# Side-chain substitutions in a nanobody against a DUF4296 protein

The target is a DUF4296 domain-containing protein from Flavobacterium.

Target sequence: MKLKIVYILLLSFFSCQKNKHIQDNKANINSEEVITINQITTIKDTLAYNIRKKGDRDSYDELFYSMMESTKEESTDSVMVYSKIMAEKYHYEKAYFDYFQALCRKYNISYDYGDYSTLNLSKMDNTAKKKAIYWLNKMIKNNLITKQQYDSIKK

Starting nanobody, numbered sequentially: EVQLQASGGGFVQPGGSLRLSCAASGYTYGIYALGWFRQAPGKEREFVSAIRWRYSGYTYYADSVKGRFTISRDNSKNTVYLQMNSLRAEDTATYYCAPAQIYGGTVEPQGSNYWGQGTQVTVSS

In silico complex, binder last:
């Protein structure tokens, strides 16, 4: 896997390096490479297995952070796949918010966290909007957001 | 809904230390990271440091504070700390705690409604 590590090394490195490479390059980070992707100590196939078969929250959270920091479209789609599994099959409440965050990123929707009145779905195509509304209603049913928060959203 | 309370500012001489606290209350499920941002009079708000809210405690620092500031988190108290050592006059600012996210190598706020009072840090002789 070749992340956005365009041209240098780093990060600490790969499988054989196994050290605690703490990347401390935040405001100006551009990332890491192969070595820093090994902060996800097991390759994506192992994480995917642990998520699908075990609902393992640590494996899922590792994947979530790795993928959401990427600008690749496939990374956002992967978060949506695995967060849906964790939310619906394994009842991980955080994953409901993760799915919605990834969905918003996919359709270039931004809003202020915790303030659903800043969320505007009207520019989504109808299929995407139905998906967003469906998921928001699941979040209401699971007591993760209130009806008042939902009603404040521009649709 | 999450509420964030920043505290711990004060007056200190150059070279001194302060420790800021950001206490979170309410639901935190949608928080990606908590970050410290600062704004000096007449200047734009700038990123200082952030820490992932769940899973690993991976940390992010602005270049201007690396090696002097340390961010940490206590999950049992839903609190993030910023230990500021070797303070300089240019660290004088109001410091704000806010939800943050990291995208494409850039740390940015997750929302704009968390810039309340902040906590004042003044570094002066």
């Amino acid at each position: 896997m070749k992340l956005k590590i365009v041209y240098i090394l780093l990060l600490s490195f790969f499988s054989c390096q196994k050290n605690k490479h703490i990347q401390d390059n935040k405001a100006n980070i551009n990332s890491e490479e192969v070595i820093t992707i090994n902060q996800i100590t097991t390759i994506k196939d192992t994480l995917a297995y642990n998520i699908r078969k075990k609902g393992d929250r640590d494996s899922y959270d590792e994947l979530f952070y790795s993928m959401m920091e990427s600008t690749k479209e496939e990374s956002t789609d992967s978060v949506m796949v695995y967060s849906k599994i964790m939310a619906e099959k394994y009842h991980y409440e955080k994953a409901y918010f993760d799915y919605f965050q990834a969905l918003c990123r996919k359709y270039n929707i931004s809003y202020d966290y915790g303030d659903y009145s800043t969320l505007n779905l009207s520019k989504m195509d109808n299929t995407a909007k139905k998906k967003a509304i469906y998921w928001l209603n699941k979040m209401i049913k699971n007591n993760l957001i209130t009806k008042q928060q939902y009603d404040s959203i521009k649709k | 809904e999450v509420q964030l309370q920043a505290s711990g500012g004060g007056f200190v001489q150059p070279g001194g230390s302060l420790r800021l606290s950001c206490a979170a209350s309410g639901y935190t499920y949608g928080i990606y990271a908590l970050g410290w941002f600062r704004q000096a009079p007449g200047k734009e708000r700038e990123f200082v440091s952030a820490i992932r809210w769940r899973y690993s405690g991976y940390t992010y620092y602005a270049d201007s504070v690396k090696g002097r500031f340390t961010i940490s988190r206590d999950n049992s108290k839903n609190t993030v700390y910023l230990q500021m050592n070797s303070l300089r006059a240019e660290d004088t600012a109001t410091y704000y705690c806010a939800p943050a996210q990291i995208y494409g190598g850039t740390v940015e706020p997750q929302g704009s409604n968390y810039w309340g009072q902040g906590t004042q840090v003044t570094v002066s002789s």

All structures and effects described here were computed, and none was measured in an experiment.

1. Arg52Asn/Tyr58Phe, both in CDR2, made predicted binding much weaker than in the starting design, the first baseline. Arg52 had formed a salt bridge with target Glu69 and rested against target Tyr65, while Tyr58 had hydrogen-bonded to the backbone of target Gln23. Asparagine has no charge and phenylalanine no hydroxyl, so either loss could have mattered, but the candidate could not be placed reliably on the target.

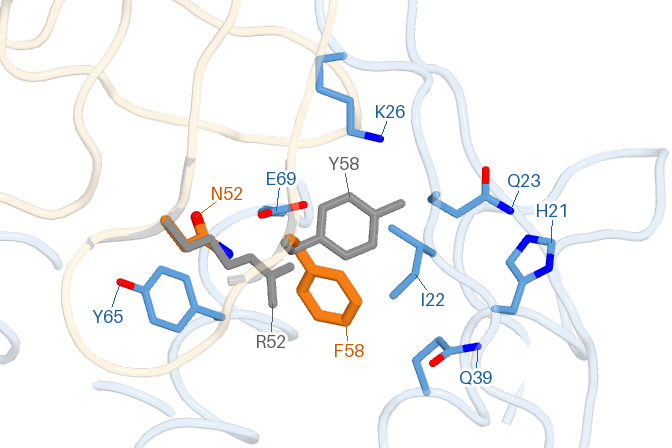
Arg52Asn/Tyr58Phe laid onto the earlier pose near target Gln23, Lys26, Tyr65 and Glu69, with old side chains gray, new ones orange and target residues blue. The close-ups each come from a single predicted structure, whose polar contacts are dashed; the discussion ignores those that don't recur across predictions.

2. With Gly105Trp in CDR3, predicted affinity was lower. The glycine had only grazed target Glu69, whereas the tryptophan lay against target Gln23. The nanobody shifted, bringing its Tyr27 onto target Phe97 but breaking the backbone hydrogen bond between its Arg54 and target Tyr65. Accommodating the large ring may have cost more than the added contacts returned.

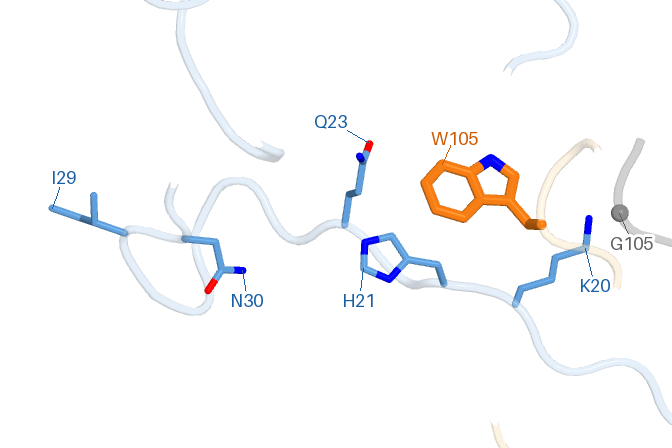
Gly105Trp with target Lys20, His21 and Gln23.

3. The CDR3 candidate Ile102Met/Tyr103Arg/Tyr114Asp was predicted to bind more weakly. Methionine kept the contact with target Glu69, but Arg103 put a positive charge beside target Arg105, where tyrosine had fitted against that residue and Thr71. Asp114 gave up both the ring contact and the hydrogen bond that Tyr114 had made with target Tyr113. The pose also moved, and no single substitution could be blamed.

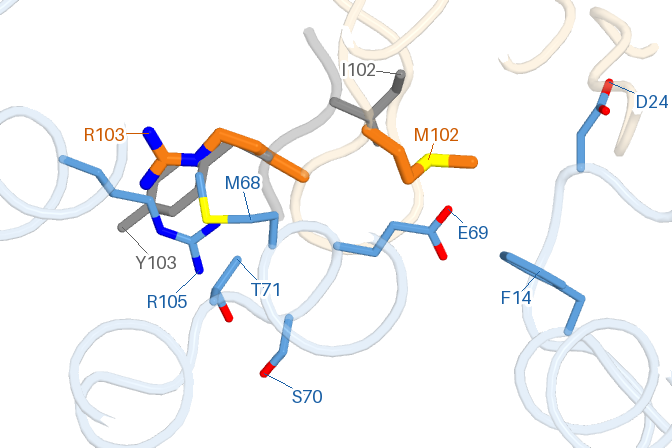
Ile102Met/Tyr103Arg with target Glu69, Thr71 and Arg105.

4. Tyr27Phe/Arg54Thr left predicted affinity about the same. In CDR1, Phe27 gained contact with target Phe97 and a backbone hydrogen bond to target Tyr113. In CDR2, Thr54 sat against target Asp61 and Tyr65, replacing the arginine's contact with Lys94 and its backbone bond to Tyr65. The shifted nanobody also lost the bond from its Asn113 to target Asp115, so gains and losses may have cancelled.

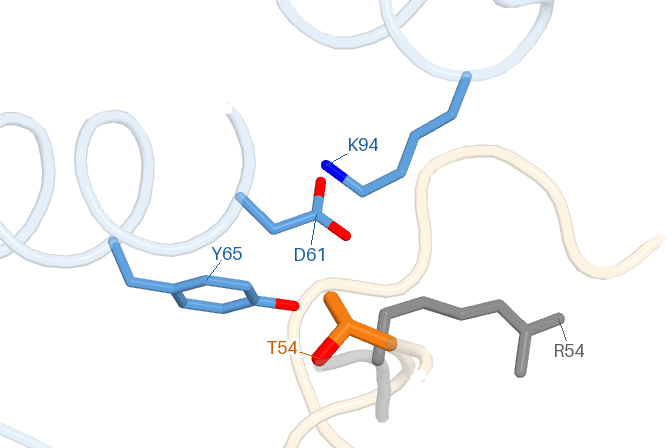
Arg54Thr with target Asp61, Tyr65 and Lys94.

5. Predicted binding was much weaker for Tyr103Ile/Gly111Phe in CDR3. The substitutions removed a ring that had lain against target Thr71 and Arg105 and added one where glycine had skimmed target Asp112 and Tyr113. Crowding or an altered loop shape was plausible, but no dependable model of the complex emerged to show which.

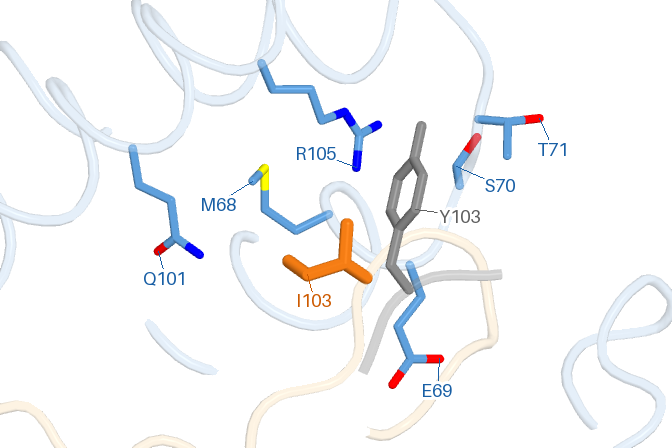
Tyr103Ile with target Glu69, Thr71 and Arg105.

6. Ile102Phe, on its own, lowered predicted affinity. Phenylalanine touched target Glu69 just as isoleucine had, but the nanobody moved. Its Tyr29 no longer rested against target Glu93, and its Arg54 lost contact with target Lys94 and the backbone bond to Tyr65. This suggested that extra bulk at position 102 disturbed the other loops without finding a new partner.

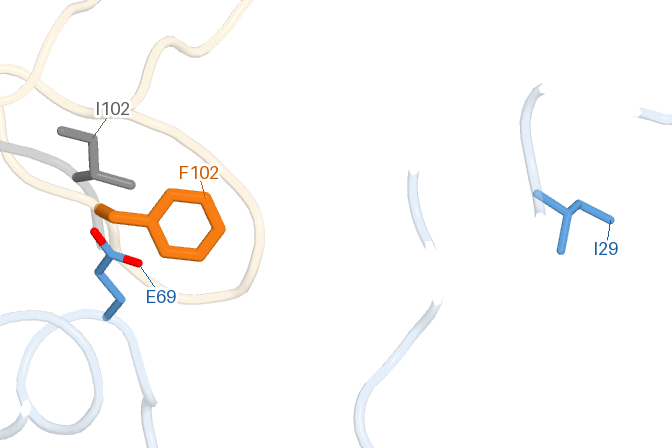
Ile102Phe with target Ile29 and Glu69.

7. The CDR2 candidate Arg54Ser was predicted to bind more tightly and became the baseline. Serine nestled against target Asp61 and Tyr65, and the pose adjusted, drawing nanobody Tyr55 away from target Asp61 and Glu62. Removing a long, positive side chain from beside target Lys94 may have relieved repulsion. Threonine had made the same contacts with no net gain, although it had come with Tyr27Phe.

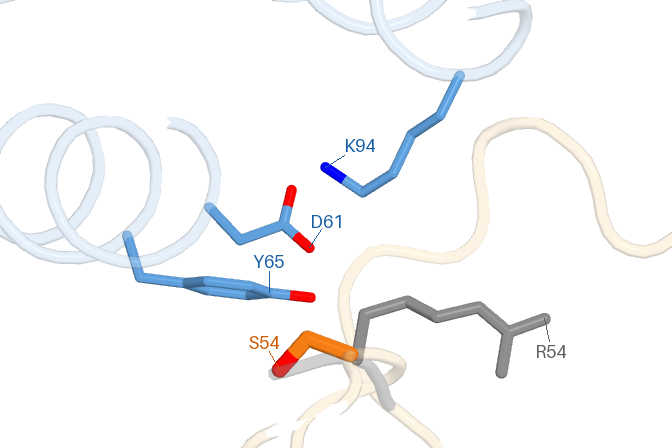
Arg54Ser with target Asp61, Tyr65 and Lys94.

8. For Arg52Tyr/Pro99Lys/Tyr103Met, predicted affinity was far lower. In the baseline, Arg52 had formed salt bridges with target Glu62 and Glu69, Pro99 had leaned on target Tyr113, and Tyr103 had met target Thr71 and Arg105. The candidate's position on the target was too uncertain to interpret. Like the first candidate, it lacked Arg52, which hinted that this acidic patch needed a positive partner.

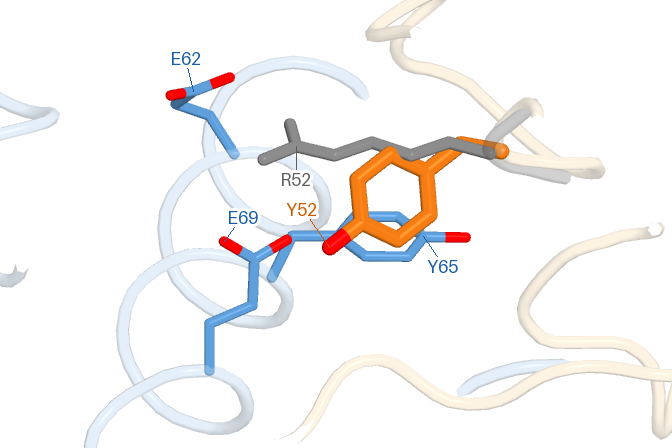
Arg52Tyr laid onto the earlier pose, with target Glu62, Tyr65 and Glu69.

9. Pro99Phe/Gln110Met/Tyr114Met, all in CDR3, weakened predicted binding. Each original residue had engaged target Tyr113. Phe99 hardly reached it, and although both methionines still touched it, the hydrogen bonds to its backbone from positions 110 and 114 were gone. In the shifted pose, framework Val2 left it too. Hydrophobic contact alone appeared to be a poor replacement for the bonded arrangement around this target loop.

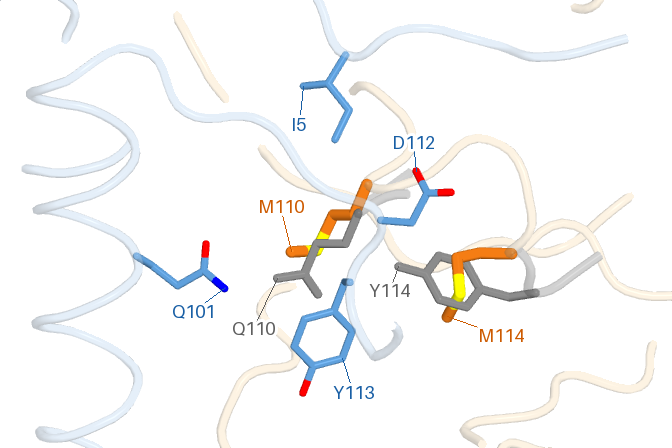
Gln110Met/Tyr114Met with target Asp112 and Tyr113.

10. Ile102Val/Tyr103Arg in CDR3 was predicted to bind much more tightly, and both substitutions were carried forward. Val102 kept the contact with target Glu69 and, as the pose shifted, gained a backbone hydrogen bond to target Arg105. Arg103 lay against that same arginine despite their like charges. The smaller valine may have let the loop settle closer. Arg103 had also been in candidate 3, so it was no guarantee of a gain, but neither substitution was tested alone.

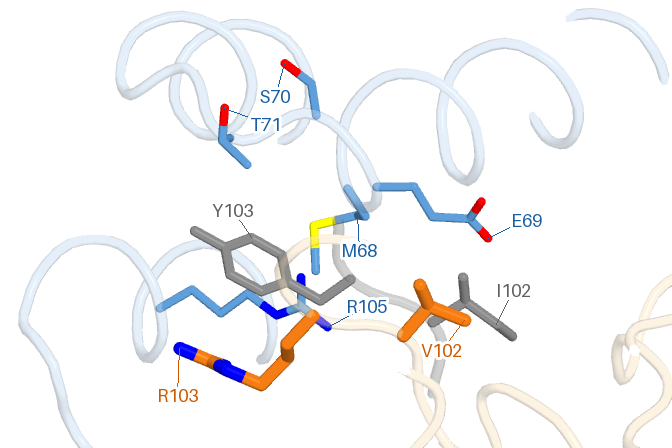
Ile102Val/Tyr103Arg with target Glu69, Thr71 and Arg105.

11. Gly30Asp/Tyr32Ile in CDR1 gave much lower predicted affinity. Asp30 added contacts with target Phe97 and Tyr113 and hydrogen bonds with target Gln101 and Gly114. Ile32 stayed against target Phe64 and Tyr65, but lost the tyrosine's contact with Met68 and its hydrogen bond to Glu69. The nanobody shifted, and its Gln101 no longer bonded to target Gln101. The new contacts evidently did not compensate, perhaps because a charge was now partly buried or because the tyrosine was missing.

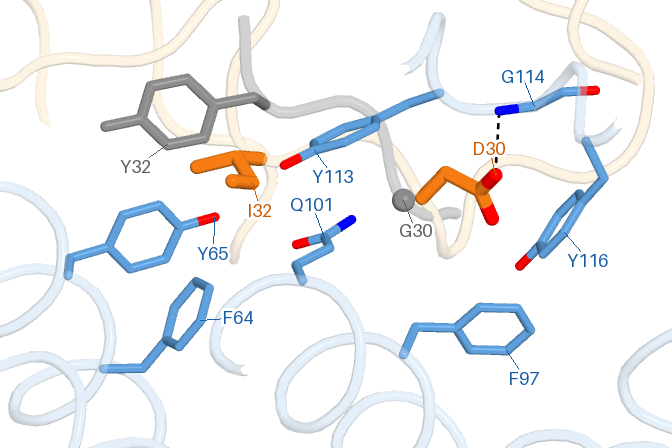
Gly30Asp/Tyr32Ile with target Phe64, Tyr65, Phe97, Gln101 and Tyr113.

12. With Ile31Thr/Tyr55Asn, predicted binding was far weaker. Thr31 in CDR1 kept the contact with target Tyr113 and added a backbone hydrogen bond to it, while Asn55 in CDR2 hydrogen-bonded to target Asp58, which tyrosine had merely touched. Elsewhere, the bonds from nanobody Gln101 to target Gln101 and from nanobody Val102 to target Arg105 disappeared. Those losses, or reduced hydrophobic cover for Tyr113, may have contributed, though the local contacts did not explain so large a drop.

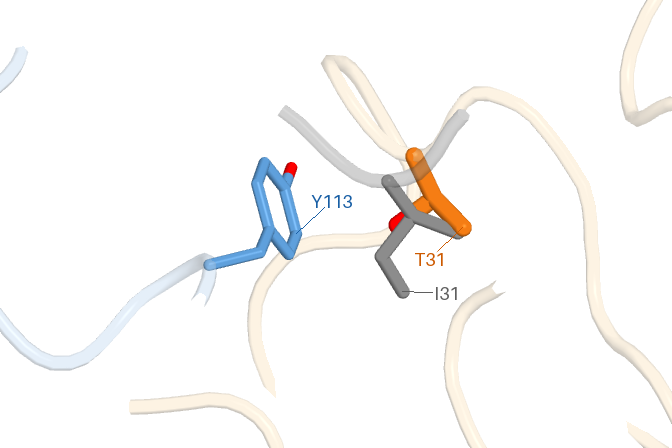
Ile31Thr with target Tyr113.

13. Tyr29His in CDR1 made no appreciable difference to predicted affinity and was not kept. Histidine preserved the contacts with target Glu93 and Phe97 and the backbone bond to target Tyr113, losing only the hydrogen bond to Glu93. Nanobody Gln101 meanwhile gained a bond to target Arg105. The hydroxyl at position 29 therefore seemed dispensable.

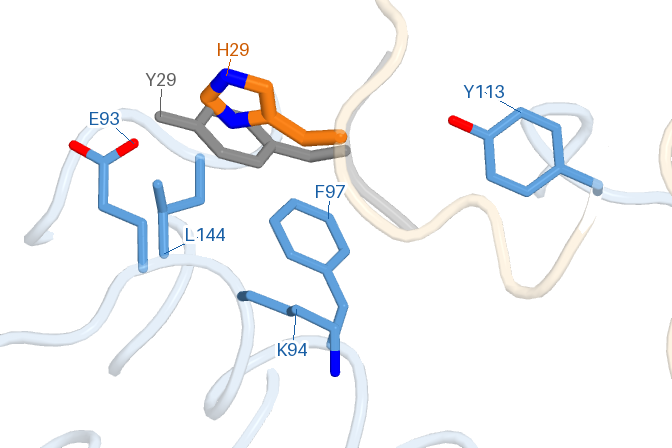
Tyr29His with target Glu93, Phe97 and Tyr113.

14. Tyr29Pro/Tyr55Gly/Arg103Tyr had higher predicted affinity and became the baseline. Pro29 retained the contact with target Phe97 and the backbone bond to target Tyr113, while nanobody Tyr27 took over the hydrogen bond to target Glu93. Gly55 gave up the contact with target Asp58, and neighbouring Ser54 gained a backbone bond to target Tyr65. Restoring Tyr103 kept the contact with target Arg105 without the like charge. A stiffer CDR1, a less crowded CDR2 or reduced repulsion could each have helped.

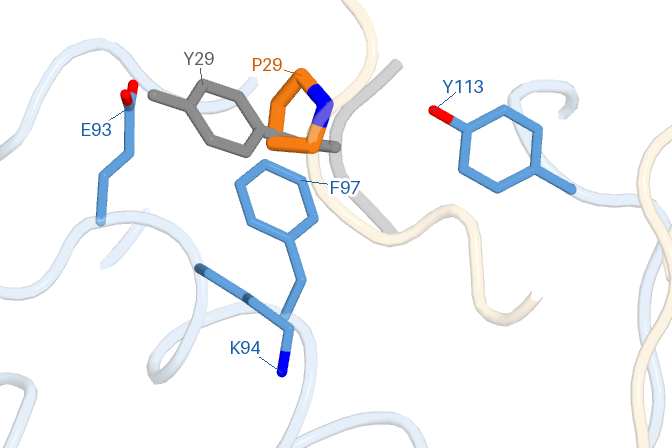
Tyr29Pro with target Glu93, Phe97 and Tyr113.

15. Predicted binding was essentially unchanged by Tyr58Gly in CDR2, so the baseline stood. Neither tyrosine nor glycine made lasting contact with the target, and the only gain elsewhere was nanobody Tyr27 reaching target Phe97. Whatever its role in the starting pose, the side chain at position 58 now appeared to contribute little.

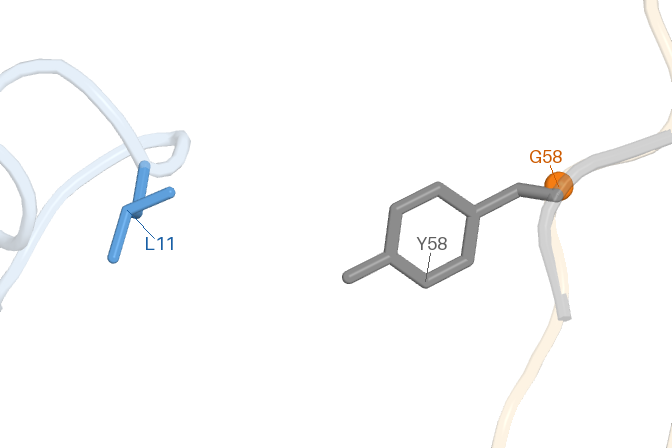
Tyr58Gly with target Leu11.

16. The CDR1 pair Tyr27Phe/Tyr32His was predicted to bind much more weakly. Phe27, lacking a hydroxyl, lost the bond and contact with target Glu93. His32 kept the hydrogen bonds to target Tyr65 and Glu69 but no longer reached Phe64 or Met68. As the pose moved, nanobody Gln101 and Val102 lost their bonds to target Arg105. Tyr27Phe had been tolerated in candidate 4, but that was before Tyr27 engaged Glu93, so both substitutions may have been costly here.

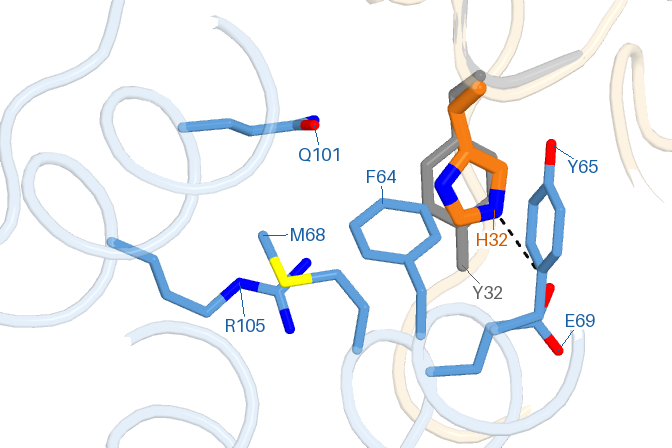
Tyr32His with target Phe64, Tyr65, Met68 and Glu69.

17. Tyr32Glu/Val102Asp lowered predicted affinity sharply. Both original residues, one in CDR1 and one in CDR3, had lain against target Glu69, and Tyr32 had also covered target Phe64, Tyr65 and Met68. No trustworthy pose was obtained, but acidic side chains here would be expected to repel Glu69 and to suit the hydrophobic surface poorly.

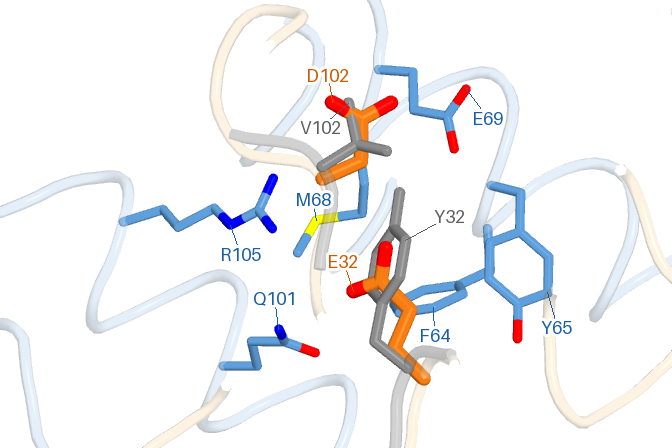
Tyr32Glu/Val102Asp laid onto the earlier pose, with target Phe64, Tyr65, Met68, Glu69 and Arg105.

The best design overall was candidate 14, which differed from the start by Tyr29Pro/Arg54Ser/Tyr55Gly/Ile102Val. It was predicted to bind much more tightly than the starting nanobody, and its interface was modelled with confidence.

Final sequence: EVQLQASGGGFVQPGGSLRLSCAASGYTPGIYALGWFRQAPGKEREFVSAIRWSGSGYTYYADSVKGRFTISRDNSKNTVYLQMNSLRAEDTATYYCAPAQVYGGTVEPQGSNYWGQGTQVTVSS

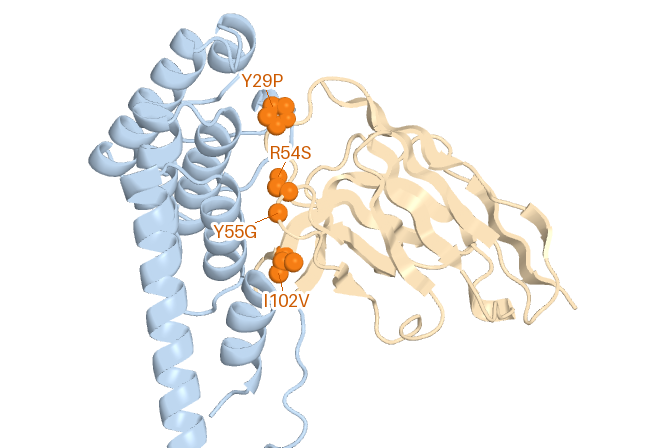
The whole final complex, with the target pale blue, the nanobody pale orange and the side chains that differ from the start as orange spheres.

Against the target helix bearing Phe64, Tyr65, Met68 and Glu69, the predictions favored a large aromatic residue with a hydrogen-bond donor at nanobody position 32 and a positive charge at 52, with framework Tyr60 also bonding to Glu69. Every candidate that replaced Tyr32 or Arg52 had much weaker predicted binding, although each carried other substitutions. Around target Tyr113, they favored keeping nanobody Ile31, Pro99, Gln110 and Tyr114, which combined close contact with hydrogen bonds to the target backbone.

Elsewhere, the predictions leaned toward compact residues: serine at 54 and, as parts of combined substitutions, proline at 29, glycine at 55 and valine at 102. In that setting, nanobody Tyr27 supplied a hydroxyl to target Glu93, and nanobody Gln101, Val102 and Tyr103 gathered around target Arg105. The changes to avoid, on the same computed evidence, were bulky rings at nanobody positions 102 and 105, acidic side chains facing target Glu69, and new contacts gained at the expense of the existing bonds to target Gln101 and Arg105.